User: The target is a helix-turn-helix protein from Hyphomicrobiales.

Target sequence: MTTAAQLAQWRDKAGVTPVQMAAAMGISPAIYADLEAGTLPIEPIHGVAAKWALLRIAVETHDGEIAAMDTELLQLVLAASRLIGRLGDTCG

Starting antibody Fv: VH: QVQLVESGPGLVQPSQSLSITCTVSGFSMKYANIHWVRQSPGKGLEWLGVISSEGETAYNAAFISRLSITKDNSKSQVFFKMNSLQPNDTAVYYCDRGRSYRGRFNYWGQGTLVTVSA VL: DVLMTQSPLSLPVSLGDQASISCRSSQTLLSSDGNTYLEWYLQKPGQSPKLLIYKVSERRYGVPDRFSGSGSGTDFTLKISRVEAEDLGVYYCFQGSHLPFTFGGGTKLEIK

This is the structural model for those sequences.
Amino acid sequence: MTTAAQLAQWRDKAGVTPVQMAAAMGISPAIYADLEAGTLPIEPIHGVAAKWALLRIAVETHDGEIAAMDTELLQLVLAASRLIGRLGDTCG
Amino acid sequence: QVQLVESGPGLVQPSQSLSITCTVSGFSMKYANIHWVRQSPGKGLEWLGVISSEGETAYNAAFISRLSITKDNSKSQVFFKMNSLQPNDTAVYYCDRGRSYRGRFNYWGQGTLVTVSA
Amino acid sequence: DVLMTQSPLSLPVSLGDQASISCRSSQTLLSSDGNTYLEWYLQKPGQSPKLLIYKVSERRYGVPDRFSGSGSGTDFTLKISRVEAEDLGVYYCFQGSHLPFTFGGGTKLEIK
């Protein structure tokens, strides 16, 4: 379960502003600020959005370590990459 | 692959200005914080300034009167200009991508040696 | 400006030794946001510096776990549990807590 402290830690390690993180999550800066402060409960959809944001930032900044901060995200990305690679194999 | 490449004059005469262009490739300027650091035998590593992803600048107070950092996101270039060079400004000048405005220099250019004639 | 003082200036070792490098700041590096922006870099001969540790103790991805950072306030330490040939070079601490950001003077890790 994603916590406000974990959300703040992810954003800090990704090196982005709250406005940039909110944009990458697809939510308003005001909602993001309340999530990070703990004044708005973090729901599962916010955790999913945060992991999506980490992946987007990792790709755009060419820093895979941003996506590697969460084990579930890393494992899902690796598994998906292997499955997508198999599509190329069926062509050959 | 991520690259930062400094392009500068090599040799500068005293009192003249230094202009260095940092050309960036392999990552988006959208999140790029570009710092300038120099290294000399006498003073070691010195942080000179930064231009943030959002275009805000901060300068080391020792250099603020003669240093300007600007950028052109469409060309993926950052421009370093320093006026009134003296022999003790001889150093290797680096542009660095910081993961944050406060540092975390994940990627460094190879550096460019700038020599100011004695 | 925050002065960053490293000791020792030179640290001769045999391969396999434990090494410990100190960095002291003239002001606390605890920032108003609760973070301490203390970093360690290694510069090998002929290369640009490379980031090892950030926020006192966080290893950059790919940095071996024989490197560890610790400390708080004004006193910080980088430890290498077993020195390997690839660890030789000059180590710099850096603070990003107070403008202007500053580096330490360096510690050269070299073979006895």
């Amino acid at each position: 379960m994603t916590t406000a402290a974990q959300l703040a830690q992810w954003r800090d390690k990704a090196g982005v502003t709250p406005v940039q993180m909110a944009a990458a999550m697809g939510i308003s800066p005001a909602i993001y600020a309340d999530l990070e402060a703990g004044t708005l409960p973090i729901e599962p959809i916010h955790g999913v959005a945060a992991k999506w944001a980490l992946l987007r930032i990792a790709v755009e900044t060419h820093d895979g370590e941003i996506a590697a901060m969460d084990t579930e995200l890393l494992q899902l990305v690796l598994a998906a990459s292997r499955l997508i690679g198999r599509l190329g194999d069926t062509c050959g | 692959q991520v690259q930062l490449v400094e392009s500068g004059p090599g040799l500068v005469q005293p009192s003249q200005s230094l202009s260095i262009t940092c050309t960036v490739s392999g990552f988006s300027m959208k999140y790029a914080n570009i710092h300038w650091v120099r290294q000399s035998p006498g003073k070691g590593l010195e942080w000179l300034g930064v231009i943030s992803s959002e275009g805000e600048t901060a300068y080391n107070a020792a250099f603020i009167s003669r240093l300007s950092i600007t950028k052109d996101n469409s060309k993926s270039q950052v421009f370093f200009k320093m006026n009134s060079l003296q022999p003790n400004d001889t150093a290797v000048y680096y542009c660095d991508r910081g993961r944050s405005y406060r540092g975390r220099f994940n990627y460094w250019g190879q550096g460019t040696l700038v020599t100011v004639s004695a | 400006d925050v002065l960053m003082t490293q000791s020792p200036l030179s640290l001769p070792v045999s391969l396999g030794d434990q090494a410990s490098i100190s960095c002291r700041s003239s002001q606390t590096l605890l920032s108003s946001d609760g973070n301490t922006y203390l970093e360690w870099y290694l510069q090998k001969p002929g290369q640009s510096p490379k980031l090892l540790i950030y926020k006192v103790s966080e290893r950059r991805y790919g940095v071996p776990d024989r490197f560890s950072g610790s400390g708080s306030g004004t006193d910080f330490t980088l430890k290498i549990s077993r020195v390997e040939a690839e660890d030789l070079g000059v180590y710099y601490c850096f603070q990003g807590s107070h403008l202007p950001f500053t580096f330490g003077g360096g510690t050269k890790l070299e073979i006895k």

Model: All structures and binding changes described here come from a computational model, not from observation.

User: With each chain numbered sequentially, what does heavy-chain S28N + Y31F + E54K with light-chain R60M do?

Model: This variant is far inferior to the starting design by the score, and has no reliable pose. In the starting design, heavy-chain Tyr31 in CDR-H1 rests against target Val16, Gln20, Ile57, Glu60 and Thr61, while Ser28 makes a backbone hydrogen bond with Glu60. The other two positions only graze the target. Disturbing CDR-H1 may be the cause, but no mutation is isolated.

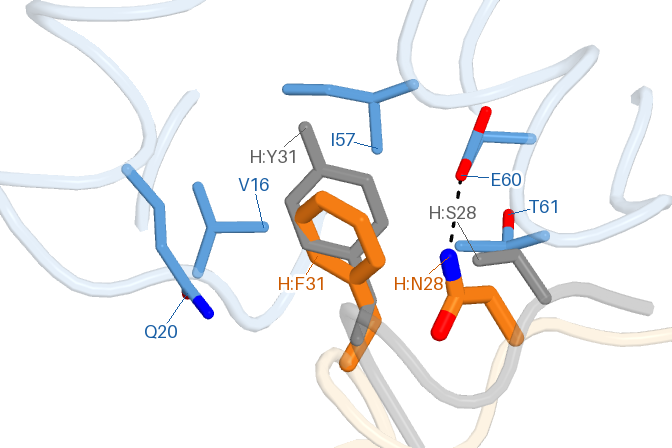
Heavy-chain Y31F and S28N near target Val16, Gln20, Ile57, Glu60 and Thr61, with old side chains gray, new ones orange and target residues blue. The close-ups each come from a single predicted structure, whose polar contacts are dashed; the text counts only contacts that most of the models share.

User: What about light-chain N35K?

Model: Predicted binding is essentially unchanged, so the starting design remains the incumbent. Asn35 in CDR-L1 just brushes target Asp12, whereas lysine lies against it and forms a salt bridge. Light-chain Lys55 already pairs with that aspartate, so a second positive charge may add little.

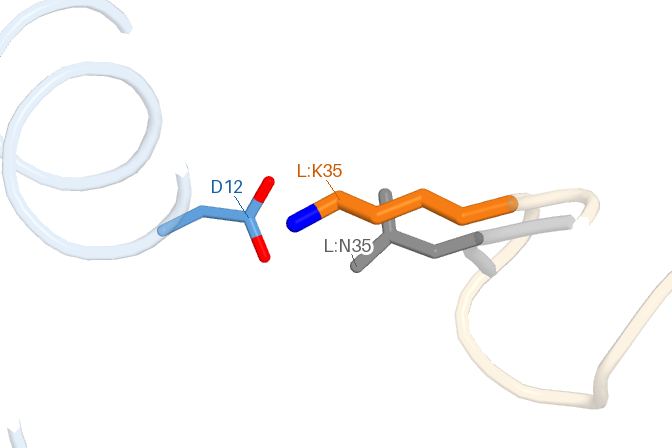
Light-chain N35K beside target Asp12.

User: And heavy-chain S28I + N33Y + S53K + R99K?

Model: The modelled interface deteriorates sharply, leaving no dependable pose. The incumbent's Arg99, in CDR-H3, hydrogen-bonds to target Thr61 and the Ala14 backbone, lies against Ile66 and pairs with Asp63. Lysine keeps the charge but lacks the guanidinium group that can serve several partners at once. Ser53's hydrogen bond to target Gln20 and Ser28's contact with Glu60 are also at stake, so the cause is uncertain.

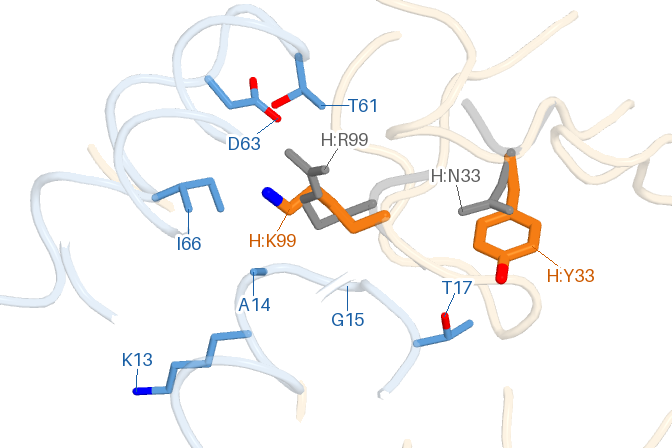
Heavy-chain R99K and N33Y, overlaid on the incumbent's pose, with target Lys13, Ala14, Gly15, Thr17, Thr61, Asp63 and Ile66.

User: How does heavy-chain F27H fare?

Model: It is level with the incumbent by the score and is not kept. Histidine sits against target Thr61 as phenylalanine does, although heavy-chain Arg97 loses its hydrogen bond to the Thr61 backbone. Either flat ring seems adequate here.

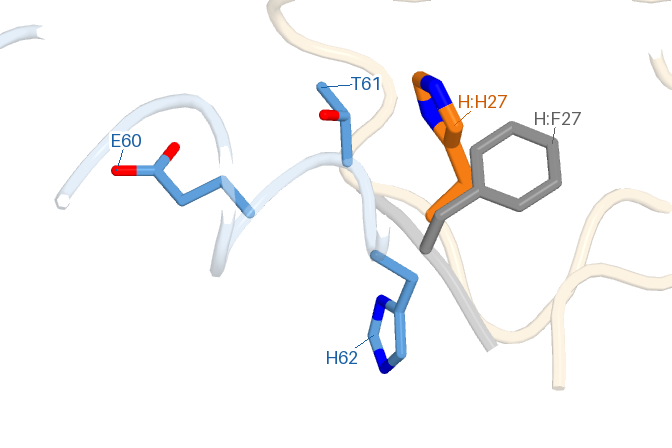
Heavy-chain F27H near target Glu60, Thr61 and His62.

User: What happens with light-chain F101Y?

Model: The modelled interface is no better or worse, and the incumbent stays. Neither ring at this CDR-L3 position holds a contact with the target. Heavy-chain Arg104 stops packing against target Lys13, at no apparent cost.

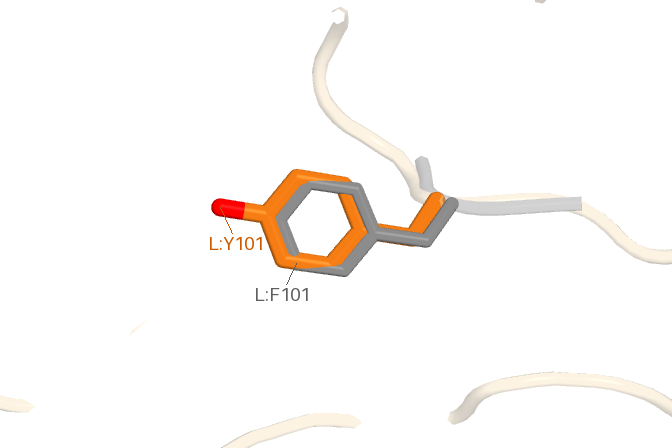
Light-chain F101Y, with no target residue near enough to draw.

User: What of heavy-chain G26V + R97K + R99N + Y107Q?

Model: This variant is predicted to bind more weakly. Val26 settles against target His62, but CDR-H3 gives up much of its hold. Arg97 bonds to the target's Thr61 backbone and pairs with Asp63, while lysine hardly reaches either. Asn99 offers only a hydrogen bond to Asp63, and Gln107 loses tyrosine's bond to the His62 backbone. Losing both salt bridges to Asp63 plausibly outweighs the new packing.

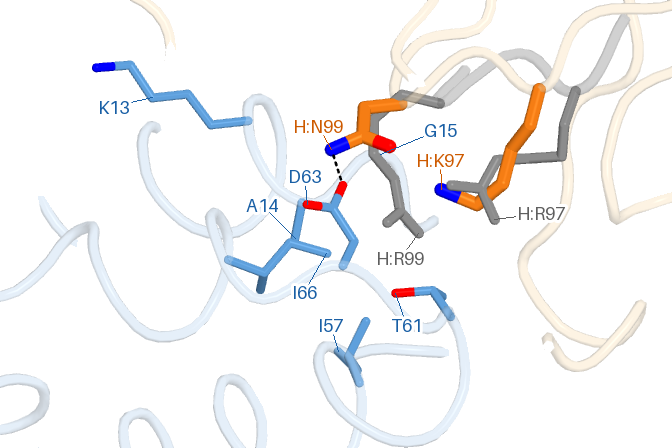
Heavy-chain R99N and R97K among target Lys13, Ala14, Gly15, Ile57, Thr61, Asp63 and Ile66.

User: What does heavy-chain A32R do?

Model: It is predicted to bind more tightly and becomes the incumbent. Ala32 in CDR-H1 has no lasting target contact. Arginine reaches across to hydrogen-bond with the target's Ala14 backbone, lie against Thr61 and form a salt bridge with Asp63. Heavy-chain Arg99 shifts its backbone partner from Ala14 to Lys13 and gains a salt bridge with Glu65.

Heavy-chain Lys30 loses its salt bridge to target Glu60, and Ser28 its packing there. The trade is still favorable, probably because a long, positive hydrogen-bond donor suits this patch of carboxylates and backbone carbonyls.

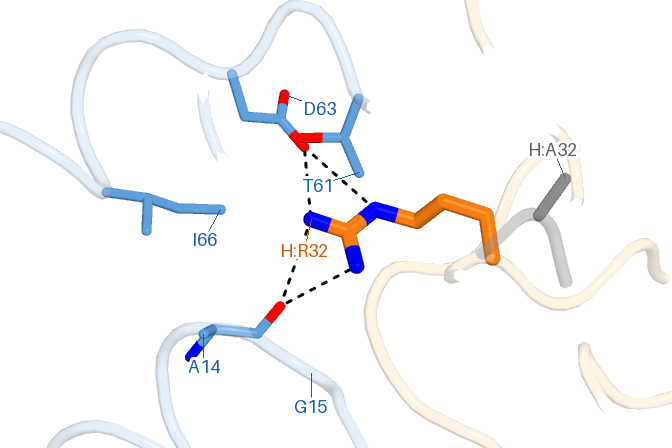
Heavy-chain A32R with target Ala14, Gly15, Thr61, Asp63 and Ile66.

User: How about heavy-chain Y31F + R97N + R99H + R104D?

Model: Predicted binding is much weaker, and the model cannot place the antibody with confidence. Arg97 and Arg99 supply salt bridges to target Asp63, with Arg99 also pairing with Glu65, and neither asparagine nor a mostly neutral histidine is a likely substitute. Removing three arginines and adding an aspartate probably suits this acidic surface poorly. The effect of losing Tyr31's hydroxyl cannot be separated out.

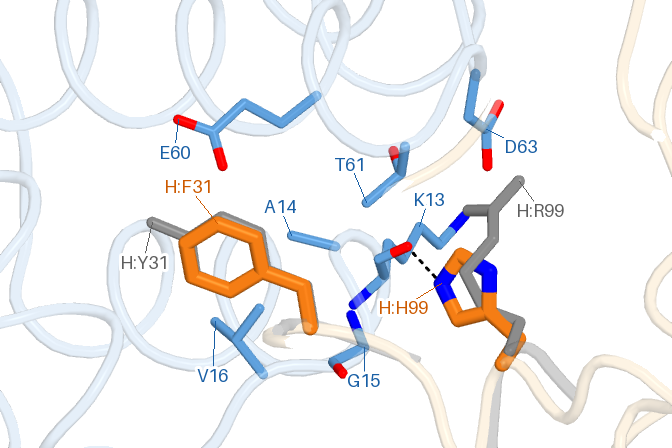
Heavy-chain Y31F and R99H with target Lys13, Ala14, Gly15, Val16, Glu60, Thr61 and Asp63.

User: And heavy-chain G26Y + K30N + S53H + R99H?

Model: By the score, it is inferior to the incumbent. Asn30 and His53 both preserve hydrogen bonds to target Gln20, and Tyr26 only skims His62, as glycine does. His99 bonds to the target backbone at Lys13 and Ala14, but loses arginine's salt bridges to Asp63 and Glu65 and its contact with Ile66. That is the likeliest cost, suggesting that backbone bonds alone do not replace reach and charge.

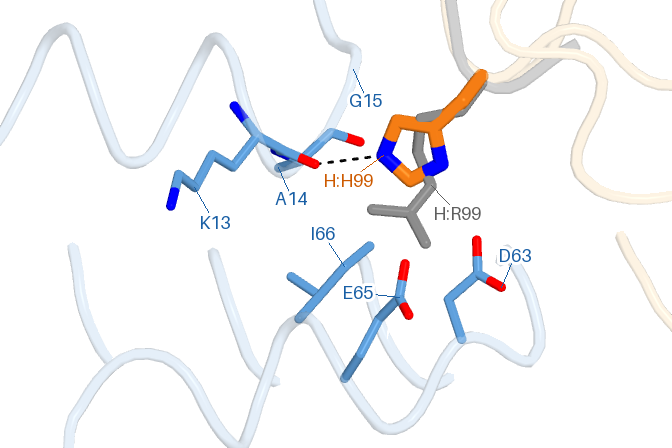
Heavy-chain R99H near target Lys13, Ala14, Gly15, Asp63, Glu65 and Ile66.

User: What comes of heavy-chain Y31Q?

Model: The modelled interface deteriorates, so the incumbent stands. Glutamine hydrogen-bonds to target Glu60 and still touches Thr61, but gives up tyrosine's packing against Val16, Gln20 and Ile57. A broad ring apparently covers this partly hydrophobic patch better than a slender polar side chain can.

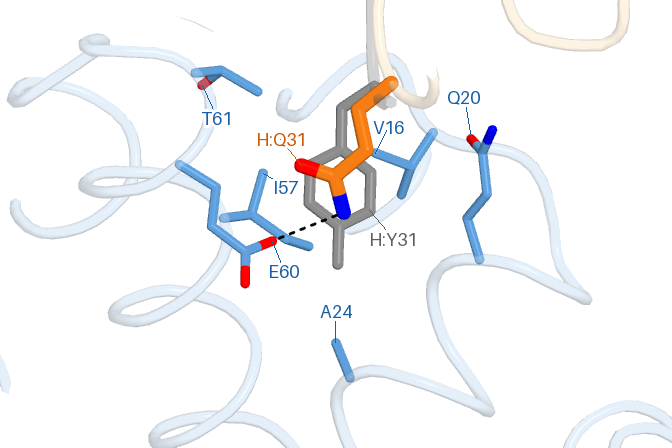
Heavy-chain Y31Q with target Val16, Gln20, Ala24, Ile57, Glu60 and Thr61.

User: What about heavy-chain N33H + Y101P?

Model: The pair is superior by the score, and both mutations carry forward. Neither position keeps a contact with the target before or after, so contacts do not explain the gain. Proline might restrain CDR-H3 in a useful shape, but that is conjecture, and either mutation could be responsible.

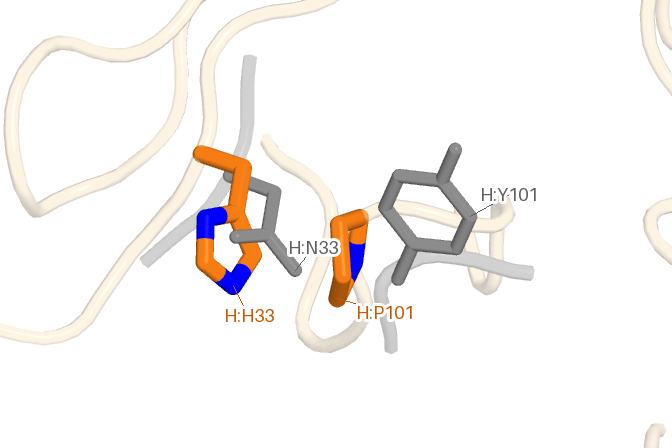
Heavy-chain N33H and Y101P, with no target residue within drawing range.

User: How does heavy-chain S28N + R32M + S53A + R99H do?

Model: It is far inferior by the score, with no trustworthy pose. The incumbent's Arg32 and Arg99 both pair with target Asp63, and between them bond to the backbone from Lys13 to Gly15. Methionine has length but no charge or side-chain donor, and histidine is shorter. Ala53 also lacks the hydroxyl that bonds to target Gln20. These losses probably compound, though their shares are unknown.

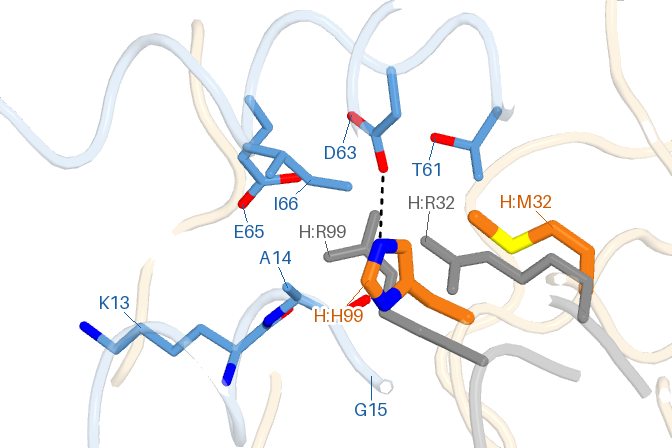
Heavy-chain R99H and R32M with target Lys13, Ala14, Gly15, Thr61, Asp63, Glu65 and Ile66.

User: What does heavy-chain G26N + F27L + E54D with light-chain Y61E give?

Model: Weaker binding is predicted. In CDR-L2, light-chain Tyr61 rests on target Glu65, and glutamate in its place brings two negative charges together, despite an added contact with Met69. On the heavy chain, Asn26 gains a backbone bond to target His62, but Leu27 loses the packing on Thr61, Ser28 its bond to Glu60, and Arg32 its salt bridge to Asp63. Both repulsion and a shifted CDR-H1 may contribute.

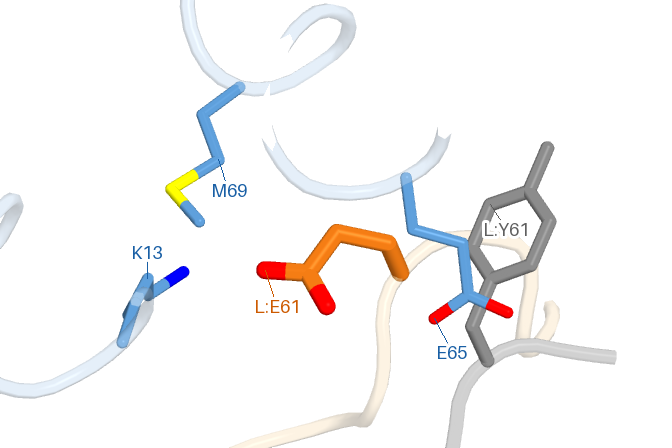
Light-chain Y61E near target Lys13, Glu65 and Met69.

User: And heavy-chain S28A + R97S + Y107L with light-chain Y54F?

Model: The modelled interface deteriorates greatly. Heavy-chain Ala28 retains serine's contacts with target Glu60, as expected for a hydrogen bond between backbones. Ser97, however, loses arginine's bond to target Thr61 and its salt bridge with Asp63. The other two positions have only marginal contacts to begin with. Elsewhere, heavy-chain Tyr31 leaves target Ile57 and Ser53 releases Gln20, and new hydrogen bonds from Tyr31 and Arg104 do not compensate. R97S is the leading suspect, though it is not isolated.

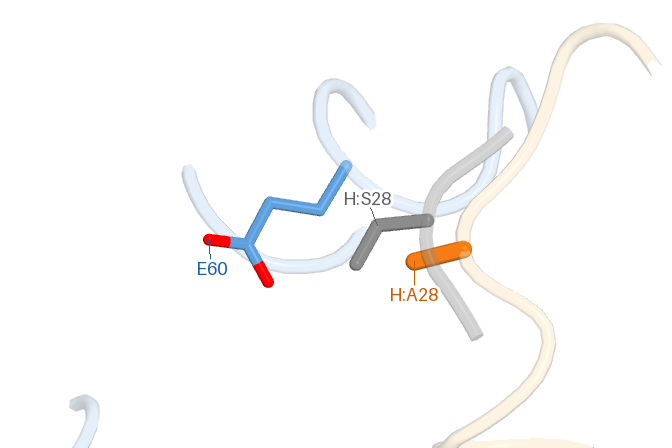
Heavy-chain S28A beside target Glu60.

User: What does light-chain F101Y do on the present incumbent?

Model: The two are comparable by the score, so the mutation is not adopted. As before, neither phenylalanine nor tyrosine engages the target, leaving the extra hydroxyl without a partner there.

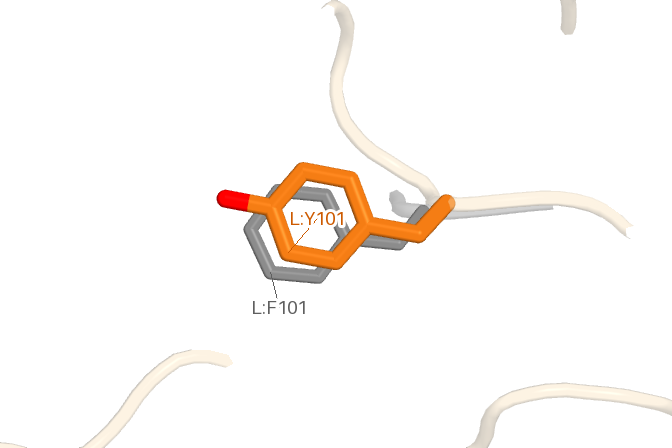
Light-chain F101Y, with no target residue close enough to show.

User: What about heavy-chain G98S + F105M with light-chain N35K + F101Y?

Model: This variant is predicted to bind more tightly and becomes the incumbent, with all four mutations. Of these, only light-chain Lys35 reaches the target, brushing Asp12. Heavy-chain Arg104 gains hydrogen bonds to the target backbone at Asp12 and Lys13, while Arg99 stops packing on Ala14. Each light-chain mutation is neutral alone, which suggests that the heavy-chain changes reposition CDR-H3, but a combined effect is also possible.

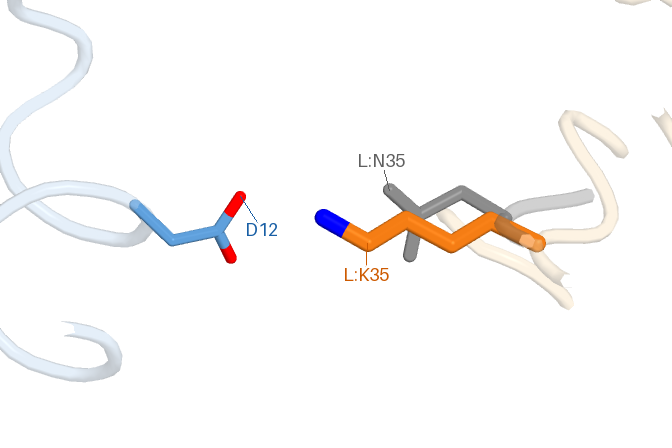
Light-chain N35K next to target Asp12.

User: Which design is best overall?

Model: That last variant, which is far superior to the start by the score and has a confidently modelled interface. It carries heavy-chain A32R + N33H + G98S + Y101P + F105M and light-chain N35K + F101Y.

Final sequence: VH: QVQLVESGPGLVQPSQSLSITCTVSGFSMKYRHIHWVRQSPGKGLEWLGVISSEGETAYNAAFISRLSITKDNSKSQVFFKMNSLQPNDTAVYYCDRSRSPRGRMNYWGQGTLVTVSA VL: DVLMTQSPLSLPVSLGDQASISCRSSQTLLSSDGKTYLEWYLQKPGQSPKLLIYKVSERRYGVPDRFSGSGSGTDFTLKISRVEAEDLGVYYCFQGSHLPYTFGGGTKLEIK

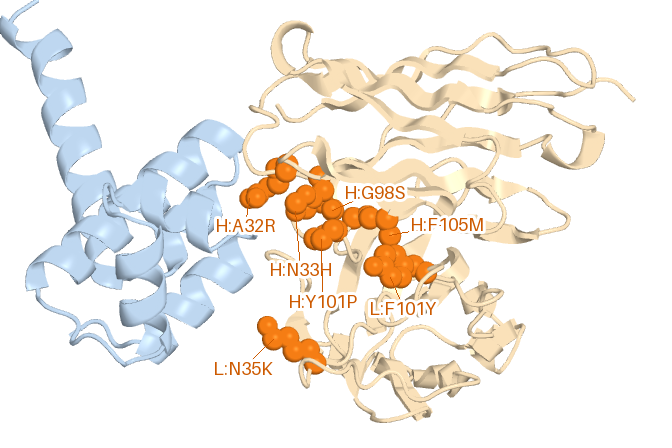
The whole final complex, with the target pale blue, the binder pale orange and side chains that differ from the start as orange spheres.

User: What does this target want from a binder?

Model: The predictions favor arginines at heavy-chain 32, 97 and 99, converging on target Asp63 and bonding to nearby backbone, with Arg99 also reaching Glu65. Arg32 is supported by a single mutation. Every variant replacing Arg97 or Arg99 fares worse, though always alongside other changes.

They also favor a broad ring, here tyrosine, at heavy-chain 31 over target Val16, Ile57 and Thr61, and accept phenylalanine or histidine at 27. Around this core, heavy-chain Ser28 and Lys30 hold target Glu60, Ser53 bonds to Gln20, and Arg104 to the Asp12 and Lys13 backbone. Light-chain Lys55 and Glu58 complement the charges of target Asp12 and Lys13, and Tyr61 rests on Glu65.

The models argue against shortening or neutralizing the central arginines, trading the ring at heavy-chain 31 for glutamine and, more tentatively, placing an acid beside target Glu65. An extra salt bridge to target Asp12 brings no predicted gain alone, whereas loop positions that do not touch the target can still matter.